# Fitting a minibinder to the transferase psf-1

The surface covered by this binder, on the 4'-phosphopantetheinyl transferase psf-1 from Blastopirellula, was chemically mixed. It included a patch of leucines and aromatic rings, an arginine-rich stretch, and a hydrophobic area bordered by both acids and bases.

Target sequence: MIRLPEARGSRLAPLTGMSAEALHLWSIPLRAGKSQVAQLRAVLSASEREKADSFLLEAQTVRYTICRGAVRQILAEYLQLSPNQLALTTGEFGKPLLEHRDSIWFNVSHSGDLAVLAVSTIGEVGVDIEQVRQIRGLSRMIDRCLAPYERPEVLRLPSAEQDRQFLRYWTHKEAYLKTFGVGIRRPLEKLEIDLSAPPARRVIDHGDRSAQERSASITEFCPAEGYVGAISVCGSIPAEIAAQAWVGGRFRAQRVG

Starting minibinder, 91 residues: GAKEILKELKKAVKKTENIENADYSLETIYKIAEKLLKELKKEGFKESDVEKLDDLLDDAQFYLMRYIREFNPDYHKEFIKAMKKFIKIAK

Predicted starting complex, target first:
Amino acid sequence: MIRLPEARGSRLAPLTGMSAEALHLWSIPLRAGKSQVAQLRAVLSASEREKADSFLLEAQTVRYTICRGAVRQILAEYLQLSPNQLALTTGEFGKPLLEHRDSIWFNVSHSGDLAVLAVSTIGEVGVDIEQVRQIRGLSRMIDRCLAPYERPEVLRLPSAEQDRQFLRYWTHKEAYLKTFGVGIRRPLEKLEIDLSAPPARRVIDHGDRSAQERSASITEFCPAEGYVGAISVCGSIPAEIAAQAWVGGRFRAQRVG
Amino acid sequence: GAKEILKELKKAVKKTENIENADYSLETIYKIAEKLLKELKKEGFKESDVEKLDDLLDDAQFYLMRYIREFNPDYHKEFIKAMKKFIKIAK
Repeated sequence: MIRLPEARGSRLAPLTGMSAEALHLWSIPLRAGKSQVAQLRAVLSASEREKADSFLLEAQTVRYTICRGAVRQILAEYLQLSPNQLALTTGEFGKPLLEHRDSIWFNVSHSGDLAVLAVSTIGEVGVDIEQVRQIRGLSRMIDRCLAPYERPEVLRLPSAEQDRQFLRYWTHKEAYLKTFGVGIRRPLEKLEIDLSAPPARRVIDHGDRSAQERSASITEFCPAEGYVGAISVCGSIPAEIAAQAWVGGRFRAQRVG
Repeated sequence: GAKEILKELKKAVKKTENIENADYSLETIYKIAEKLLKELKKEGFKESDVEKLDDLLDDAQFYLMRYIREFNPDYHKEFIKAMKKFIKIAK
């Protein structure tokens, strides 16, 4: 299982440029100093700054600003643009998309004080992370979200391990659904995944699926200690997934004049 | 007390109910509602209403966890609906 690096001593530069059929993961700590947050805010679009200011708490404004600013900075490195030149748009169900480039796919997930960005040249990609925690009404959540064959795989574990196991299923299913972004509404309990199988994993077919849906492959990764995570791509998961930590508030200096 | 937390919850829901893509704010609303339920239990709120509030928090957790990032208005709408019912019972 891939472990994302911590943000100690990390730099942005190592993952610039991608070969065909590559998958990269970025960890983005959602903490930064005030001057760093201001720098990241400056690379947001006007609508993104308005969105950042719409949250109930300043801490949420900060987290959104860090996450979106880092995403712009990282994607701009791949596309050799400045971060504020990056044109992001939104798919039907909220998945952010690159407006003018279809050669790179990406997806973002956050939980607690961590975000993860997946970048792909393979095809559509979905990523989901969850901080391990006690889940309110876990038995009800199991009934609501897990297929019948999956439920014993959680319930037979010691109670101290059940929340983590539930969140492993949850993140796999969410990563899968986020890969498709548009128009796919599947009840979670109708998706079946065998976590005892080695990666790459697939949704077990319980009816008609498009060829694109049947092509999705899912692998598991460790975003950080105390987290679970899954990534799904339309296509084959490569044997090596490059991973990098983004260092908060630092972007590649762009000299002007 | 509970009355002050209820006022905080009402304000947060009102500010957020018409803002799509408010995922971080929904998390805050959920935490305020949890705090309110704990306080209502301490103050001896009617047990049958506590059970209804508890069920609404379970539903809200599901909608929040189904990823309420920027453009899934169905889960935002259902989360807000659950919180409005929560507020009505908690009065």

Binder helix 2 lay against target Phe55, Leu56, Leu57 and Tyr64. Helix 3 presented aspartates to target Arg136, Arg140 and Arg144, then continued across Met141 and Trp170 toward Glu174. The loop after it reached target Phe93.

All structures and binding outcomes here were computed, and none was checked by experiment. In each round a script edited the best design so far, called the parent sequence.

## Round 1: L37S+D54N+Q61N+R69K

For L37S+D54N+Q61N+R69K, the predicted verdict on binding was unfavorable, and the edits were dropped. Binder positions 37 and 54 lost touch with target Arg136, the latter giving up a salt bridge, while Asn61 kept the glutamine's contacts. Binder Lys69 gained salt bridges to target Asp128 and Glu130, but the pose shifted and contacts with target Phe55, Leu56 and Gln60 were lost. Those losses may have outweighed the new charge pairs.

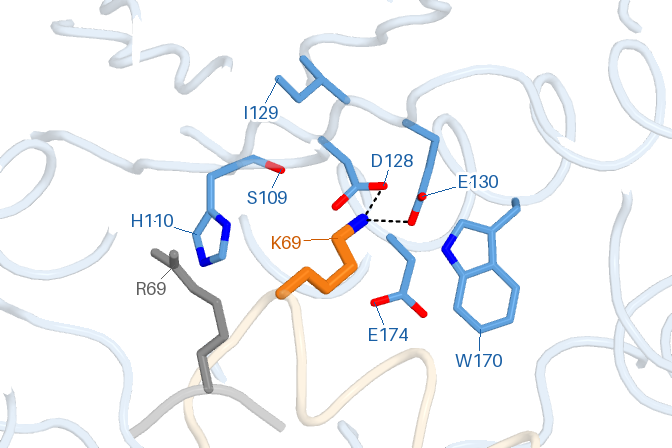
R69K near target Asp128 and Glu130, with the old binder laid onto the new pose, the old side chain gray, the new one orange and target residues blue. In every panel, a dashed line is a polar contact in that particular model; the text counts only contacts that most of the models share.

## Round 2: Y24R

Under Y24R, predicted affinity went up, and the edit was carried forward. On helix 2, the arginine packed against target Phe55, Gln60, Arg63, Tyr64 and His110, as the tyrosine had. Its long stem and flat guanidinium group can suit aromatic neighbors. Binder Arg69 gained packing on target Trp170, but hydrogen bonds to target Gln60 disappeared, so the contacts did not clearly explain the gain.

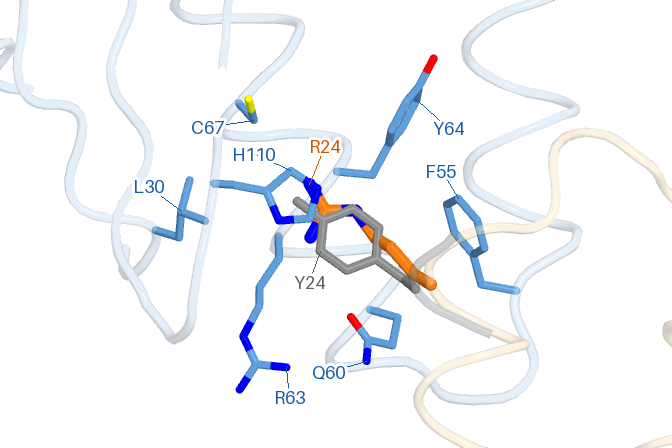
Y24R among target Phe55, Gln60, Arg63, Tyr64 and His110.

## Round 3: S25L+D59E+Q61V+R66E

Judged against the parent sequence, the S25L+D59E+Q61V+R66E variant's predicted hold was far looser, and it was discarded. It could not be placed reliably on the target. Previously, binder Ser25 and Gln61 had hydrogen-bonded to the target backbone, Asp59 had paired with target Arg140 and Arg144, and binder Arg66 with target Glu174. Reversing that last charge plausibly hurt, but all four edits put polar contacts at risk.

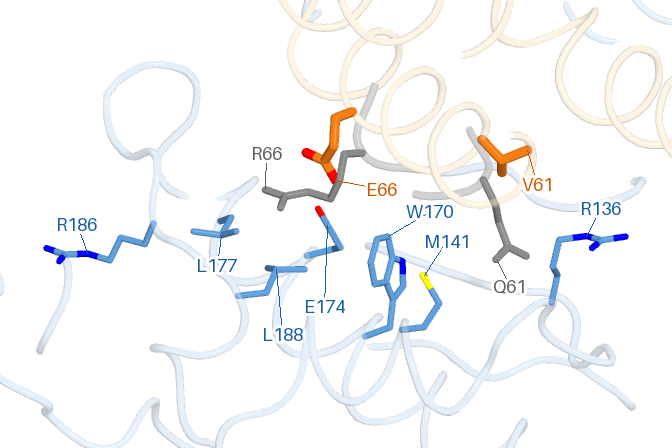
R66E and Q61V with target Arg136, Trp170 and Glu174, the variant laid onto the earlier design's pose.

## Round 4: D59Y

The computed effect of D59Y on binding was strongly unfavorable, so the aspartate stayed. From helix 3 it had formed salt bridges with target Arg140 and Arg144, whereas the tyrosine only grazed Arg144. The binder's loop also lost packing against target Phe93, Gly94 and Arg185. This single edit suggested that a compact acid here helped seat the whole helix.

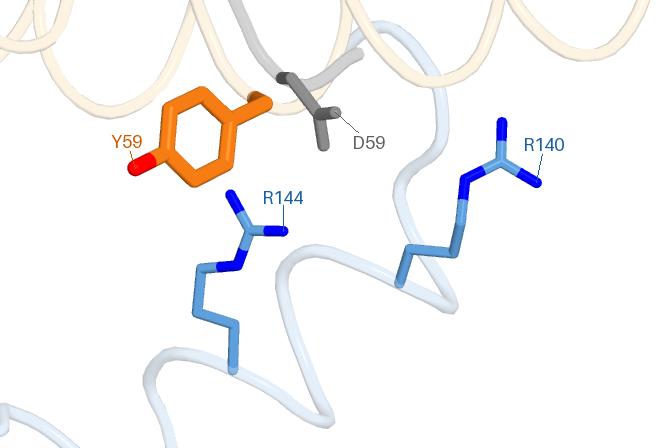
D59Y beside target Arg140 and Arg144.

## Round 5: S25D+F62Y

Variant S25D+F62Y was predicted to be an improved binder and became the parent sequence. Binder Asp25 kept the serine's packing and backbone hydrogen bond with target Leu56 and added packing on Phe55, while binder Asp23 gained a salt bridge to target Lys51. Binder Tyr62 covered target Met141, Arg144 and Cys145, as the phenylalanine had. The visible gains lay on helix 2, but neither edit was tested alone.

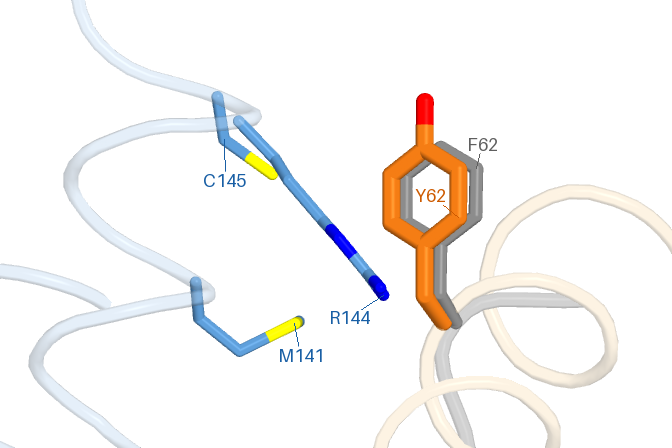
F62Y against target Met141, Arg144 and Cys145.

## Round 6: D55L

For D55L, the predicted verdict was neutral, and the edit was not kept. On helix 3, a salt bridge to target Arg140 gave way to leucine packing against the same residue, and binder Asp58 lost its bridge to target Arg136. Either the packing compensated or these charge pairs contributed little.

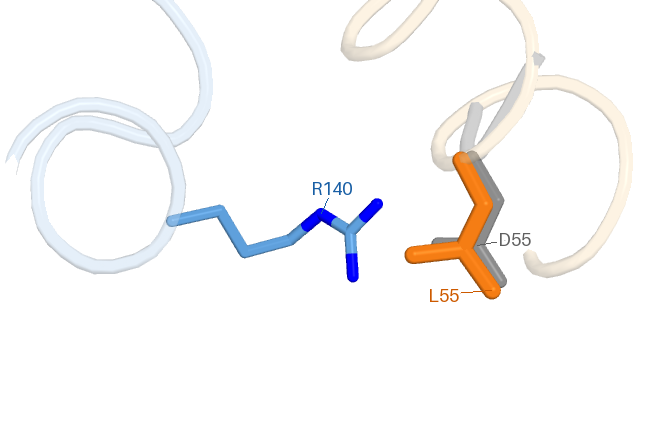
D55L beside target Arg140.

## Round 7: E27Y+L57F+D58H+F71V

Under E27Y+L57F+D58H+F71V, modelled affinity fell sharply, and the parent sequence stood. Binder Tyr27 and Phe57 made much the same contacts as their predecessors. His58 exchanged salt bridges with target Arg136 and Arg140 for a hydrogen bond to the Arg136 backbone, and binder Val71 exchanged packing on target Phe93 for a backbone hydrogen bond. Binder Lys41 came near the like-charged target Arg136, and other contacts vanished, so the damage may have been cumulative.

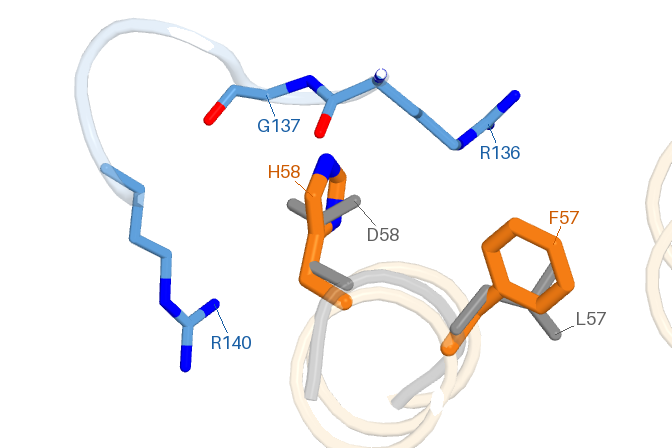
D58H and L57F with target Arg136, Gly137 and Arg140.

## Round 8: E70Q

Compared with the parent sequence, the E70Q variant's predicted hold was neither firmer nor looser, and it was set aside. Binder Glu70, at the end of helix 3, had sat near the like charge of target Glu174. Glutamine removed that apparent repulsion but only brushed target Glu174, Leu177 and Arg185.

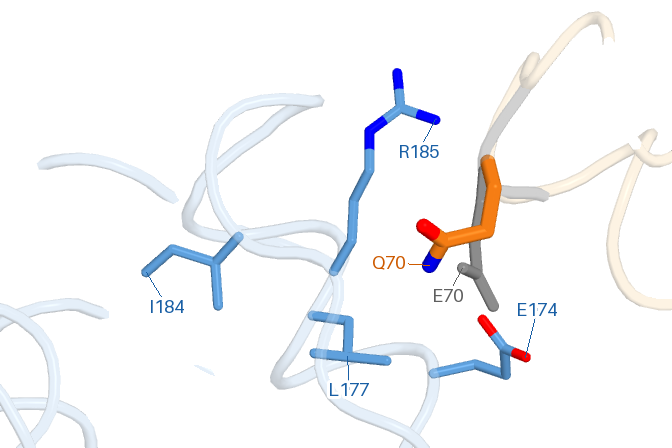
E70Q near target Glu174, Leu177 and Arg185.

## Round 9: D58Q+R69D+F71L+N72D

The computed effect of D58Q+R69D+F71L+N72D on binding was favorable, and all four edits were carried forward. Binder Gln58 gave up the aspartate's salt bridges and lay against target Arg136 and Gly137. In the binder's loop, Leu71 met target Phe93 and Lys95, and Asp72 also reached that phenylalanine. Binder Asp74 regained a salt bridge to target Arg185.

Binder Arg69 had been paired with target Asp128 and Glu130. The aspartate instead bridged to target Lys178 and hydrogen-bonded to Trp170, despite lying near those acids and Glu174. The new contacts apparently outweighed that repulsion, though no single edit could be credited.

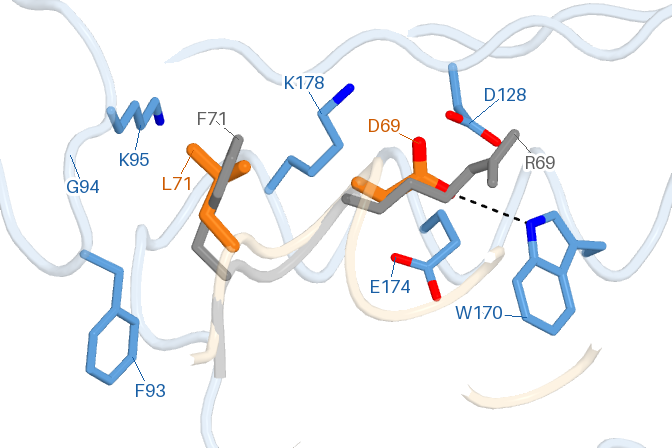
R69D and F71L with target Phe93, Lys95, Trp170, Glu174 and Lys178.

## Round 10: E27I

Variant E27I was predicted to bind about as well as the parent sequence and was not retained. The helix 2 glutamate had only skimmed target Gln60, and isoleucine was similarly marginal against Gln60 and His110, as befits a position at the rim of the interface.

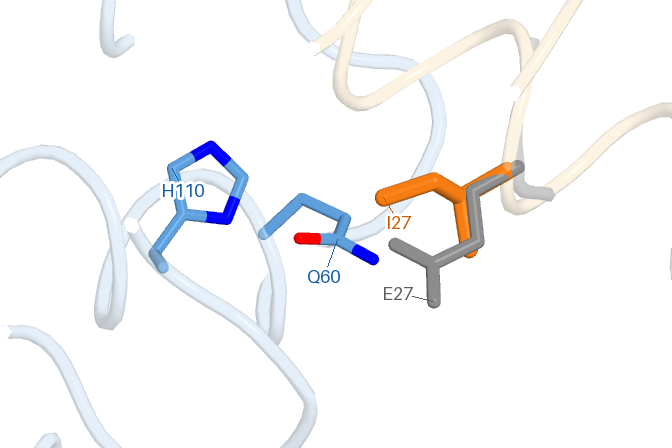
E27I near target Gln60 and His110.

## Round 11: R66Y

For R66Y, the predicted verdict on binding was unfavorable, so the arginine stayed. Tyrosine preserved the helix 3 packing on target Trp170 and Leu188 but lost the salt bridge to Glu174 and the hydrogen bond to the Arg186 backbone. Some packing elsewhere went too. The site seemed to need a positive charge as well as bulk.

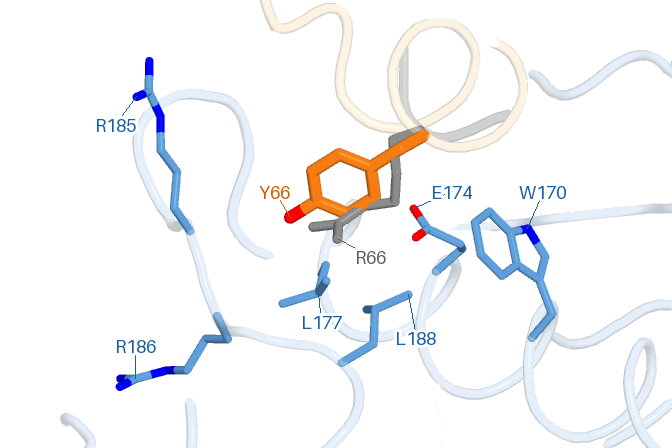
R66Y among target Trp170, Glu174, Arg186 and Leu188.

## Round 12: T28M+I68Y

Under T28M+I68Y, predicted affinity went down, and both edits were dropped. Binder Met28 rested on target Leu56 and Leu57 like the threonine, while binder Tyr68 added packing on target His110. Other contacts appeared, but binder Asp69 lost its bridge to target Lys178, and binder Arg66 switched backbone partners from target Arg186 to Gly183. The added bulk may have disturbed the fit.

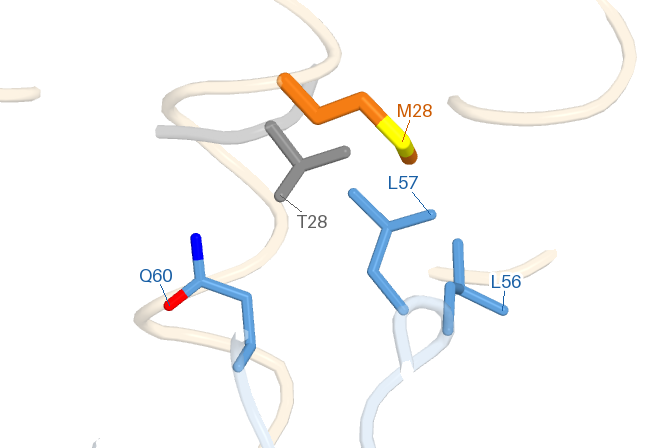
T28M beside target Leu56, Leu57 and Gln60.

## Round 13: A12W+I29W+Q58D+D59E

Relative to the parent sequence, the A12W+I29W+Q58D+D59E variant's modelled hold was far looser, and it was rejected. Binder Trp12 packed against target Leu56, while binder Trp29 found no stable partner. Asp58 recovered its bridges to target Arg136 and Arg140, but binder Glu59 lost those to target Arg140 and Arg144 despite keeping its charge. Side-chain length at position 59 probably mattered, although the other edits could have contributed.

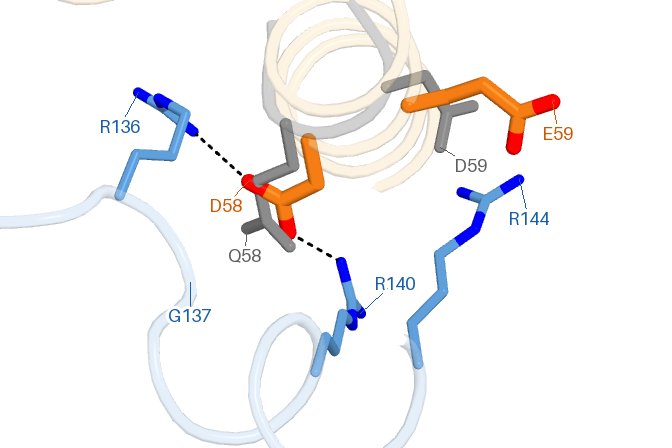
Q58D and D59E with target Arg136, Arg140 and Arg144.

## Round 14: N21D+E70Q

The computed effect of N21D+E70Q on binding was negligible, leaving the parent sequence unchanged. Binder Asp21, in the loop before helix 2, gained packing and a backbone hydrogen bond with target Lys51, and binder Gln70 hydrogen-bonded to target Glu174. Losses at target Phe93, Lys178 and Arg186 may have offset these gains.

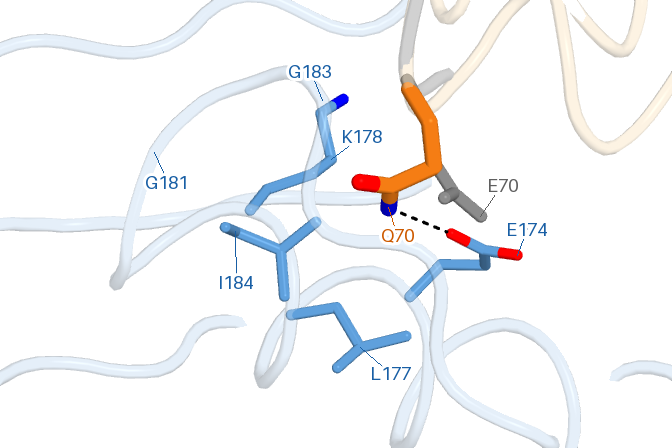
E70Q near target Glu174, Leu177 and Lys178.

## Round 15: D23E+E70Q

Variant D23E+E70Q was predicted to be equivalent to the parent sequence and was not adopted. Binder position 23 remained in only glancing contact with target Lys51 and His110. Binder Gln70 again hydrogen-bonded to target Glu174, a contact that seemed to be worth little.

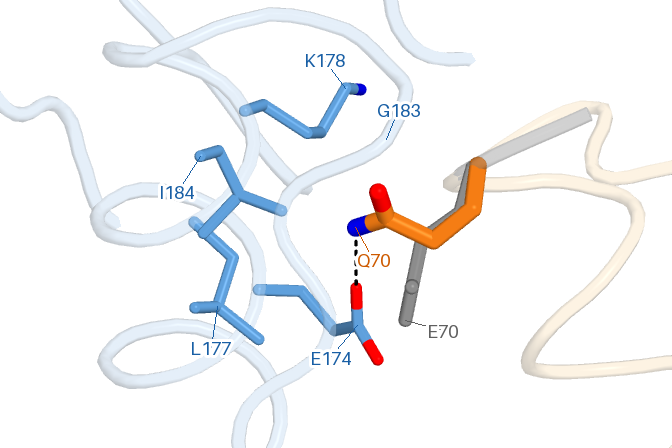
E70Q with target Glu174, Lys178 and Ile184.

## Round 16: E70L

For E70L, the predicted verdict was neutral, and the glutamate stayed. Leucine removed the like charge near target Glu174 and leaned on Lys178, while binder Arg66 lost its hydrogen bond to target Arg186. Position 70 thus appeared to accept an acid, an amide or a hydrocarbon about equally.

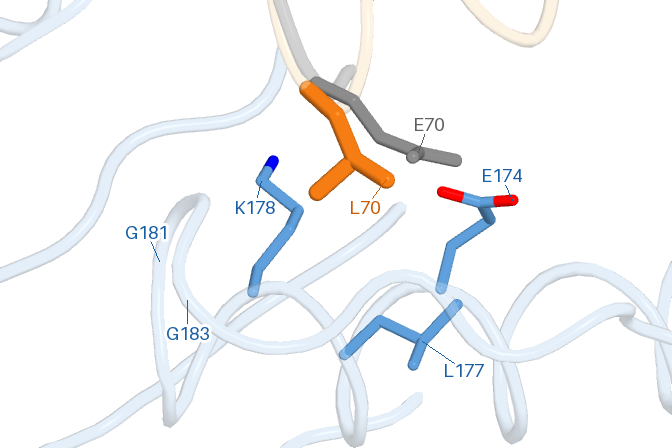
E70L near target Glu174, Leu177 and Lys178.

## The final design and what the target wants

The best design came from round 9 and carried Y24R+S25D+D58Q+F62Y+R69D+F71L+N72D. It was predicted to bind far better than the start, with a confidently modelled interface.

Final sequence: GAKEILKELKKAVKKTENIENADRDLETIYKIAEKLLKELKKEGFKESDVEKLDDLLQDAQYYLMRYIDELDPDYHKEFIKAMKKFIKIAK

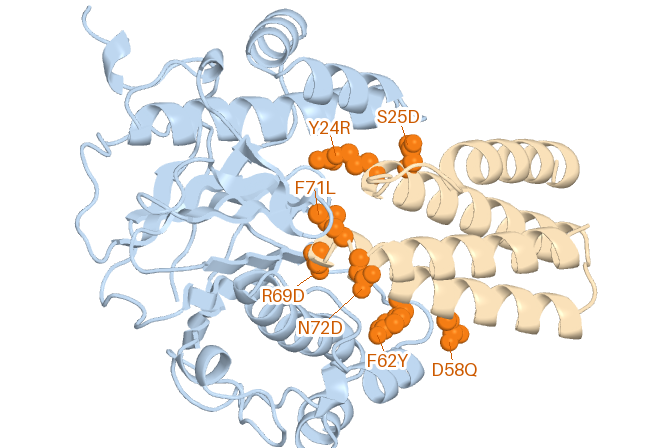
The whole final complex, with the target pale blue, the binder pale orange and side chains that differ from the start as orange spheres.

On binder helix 2, the predictions favor arginine over tyrosine at position 24, against target Phe55, Tyr64 and His110, the only gain traced to a single edit. On helix 3, they favor a short acid at 59 for target Arg140 and Arg144, and an arginine at 66 that both covers target Trp170 and pairs with Glu174.

Other preferences rest on grouped edits. The predictions favor binder Asp25 at the backbone of target Leu56, together with an aromatic tyrosine at 62 over target Met141. They also favor the combination of glutamine at 58 against target Arg136, aspartate at 69 reaching target Lys178, and a leucine and aspartate at 71 and 72 on target Phe93.

Binder positions 27, 55 and 70 tolerated hydrophobic replacements without predicted benefit, so neither every salt bridge nor every apparent repulsion mattered. The predictions argue against replacing binder Asp59, removing the charge of Arg66, or enlarging positions 28 and 68 together, even where the larger side chains add contacts.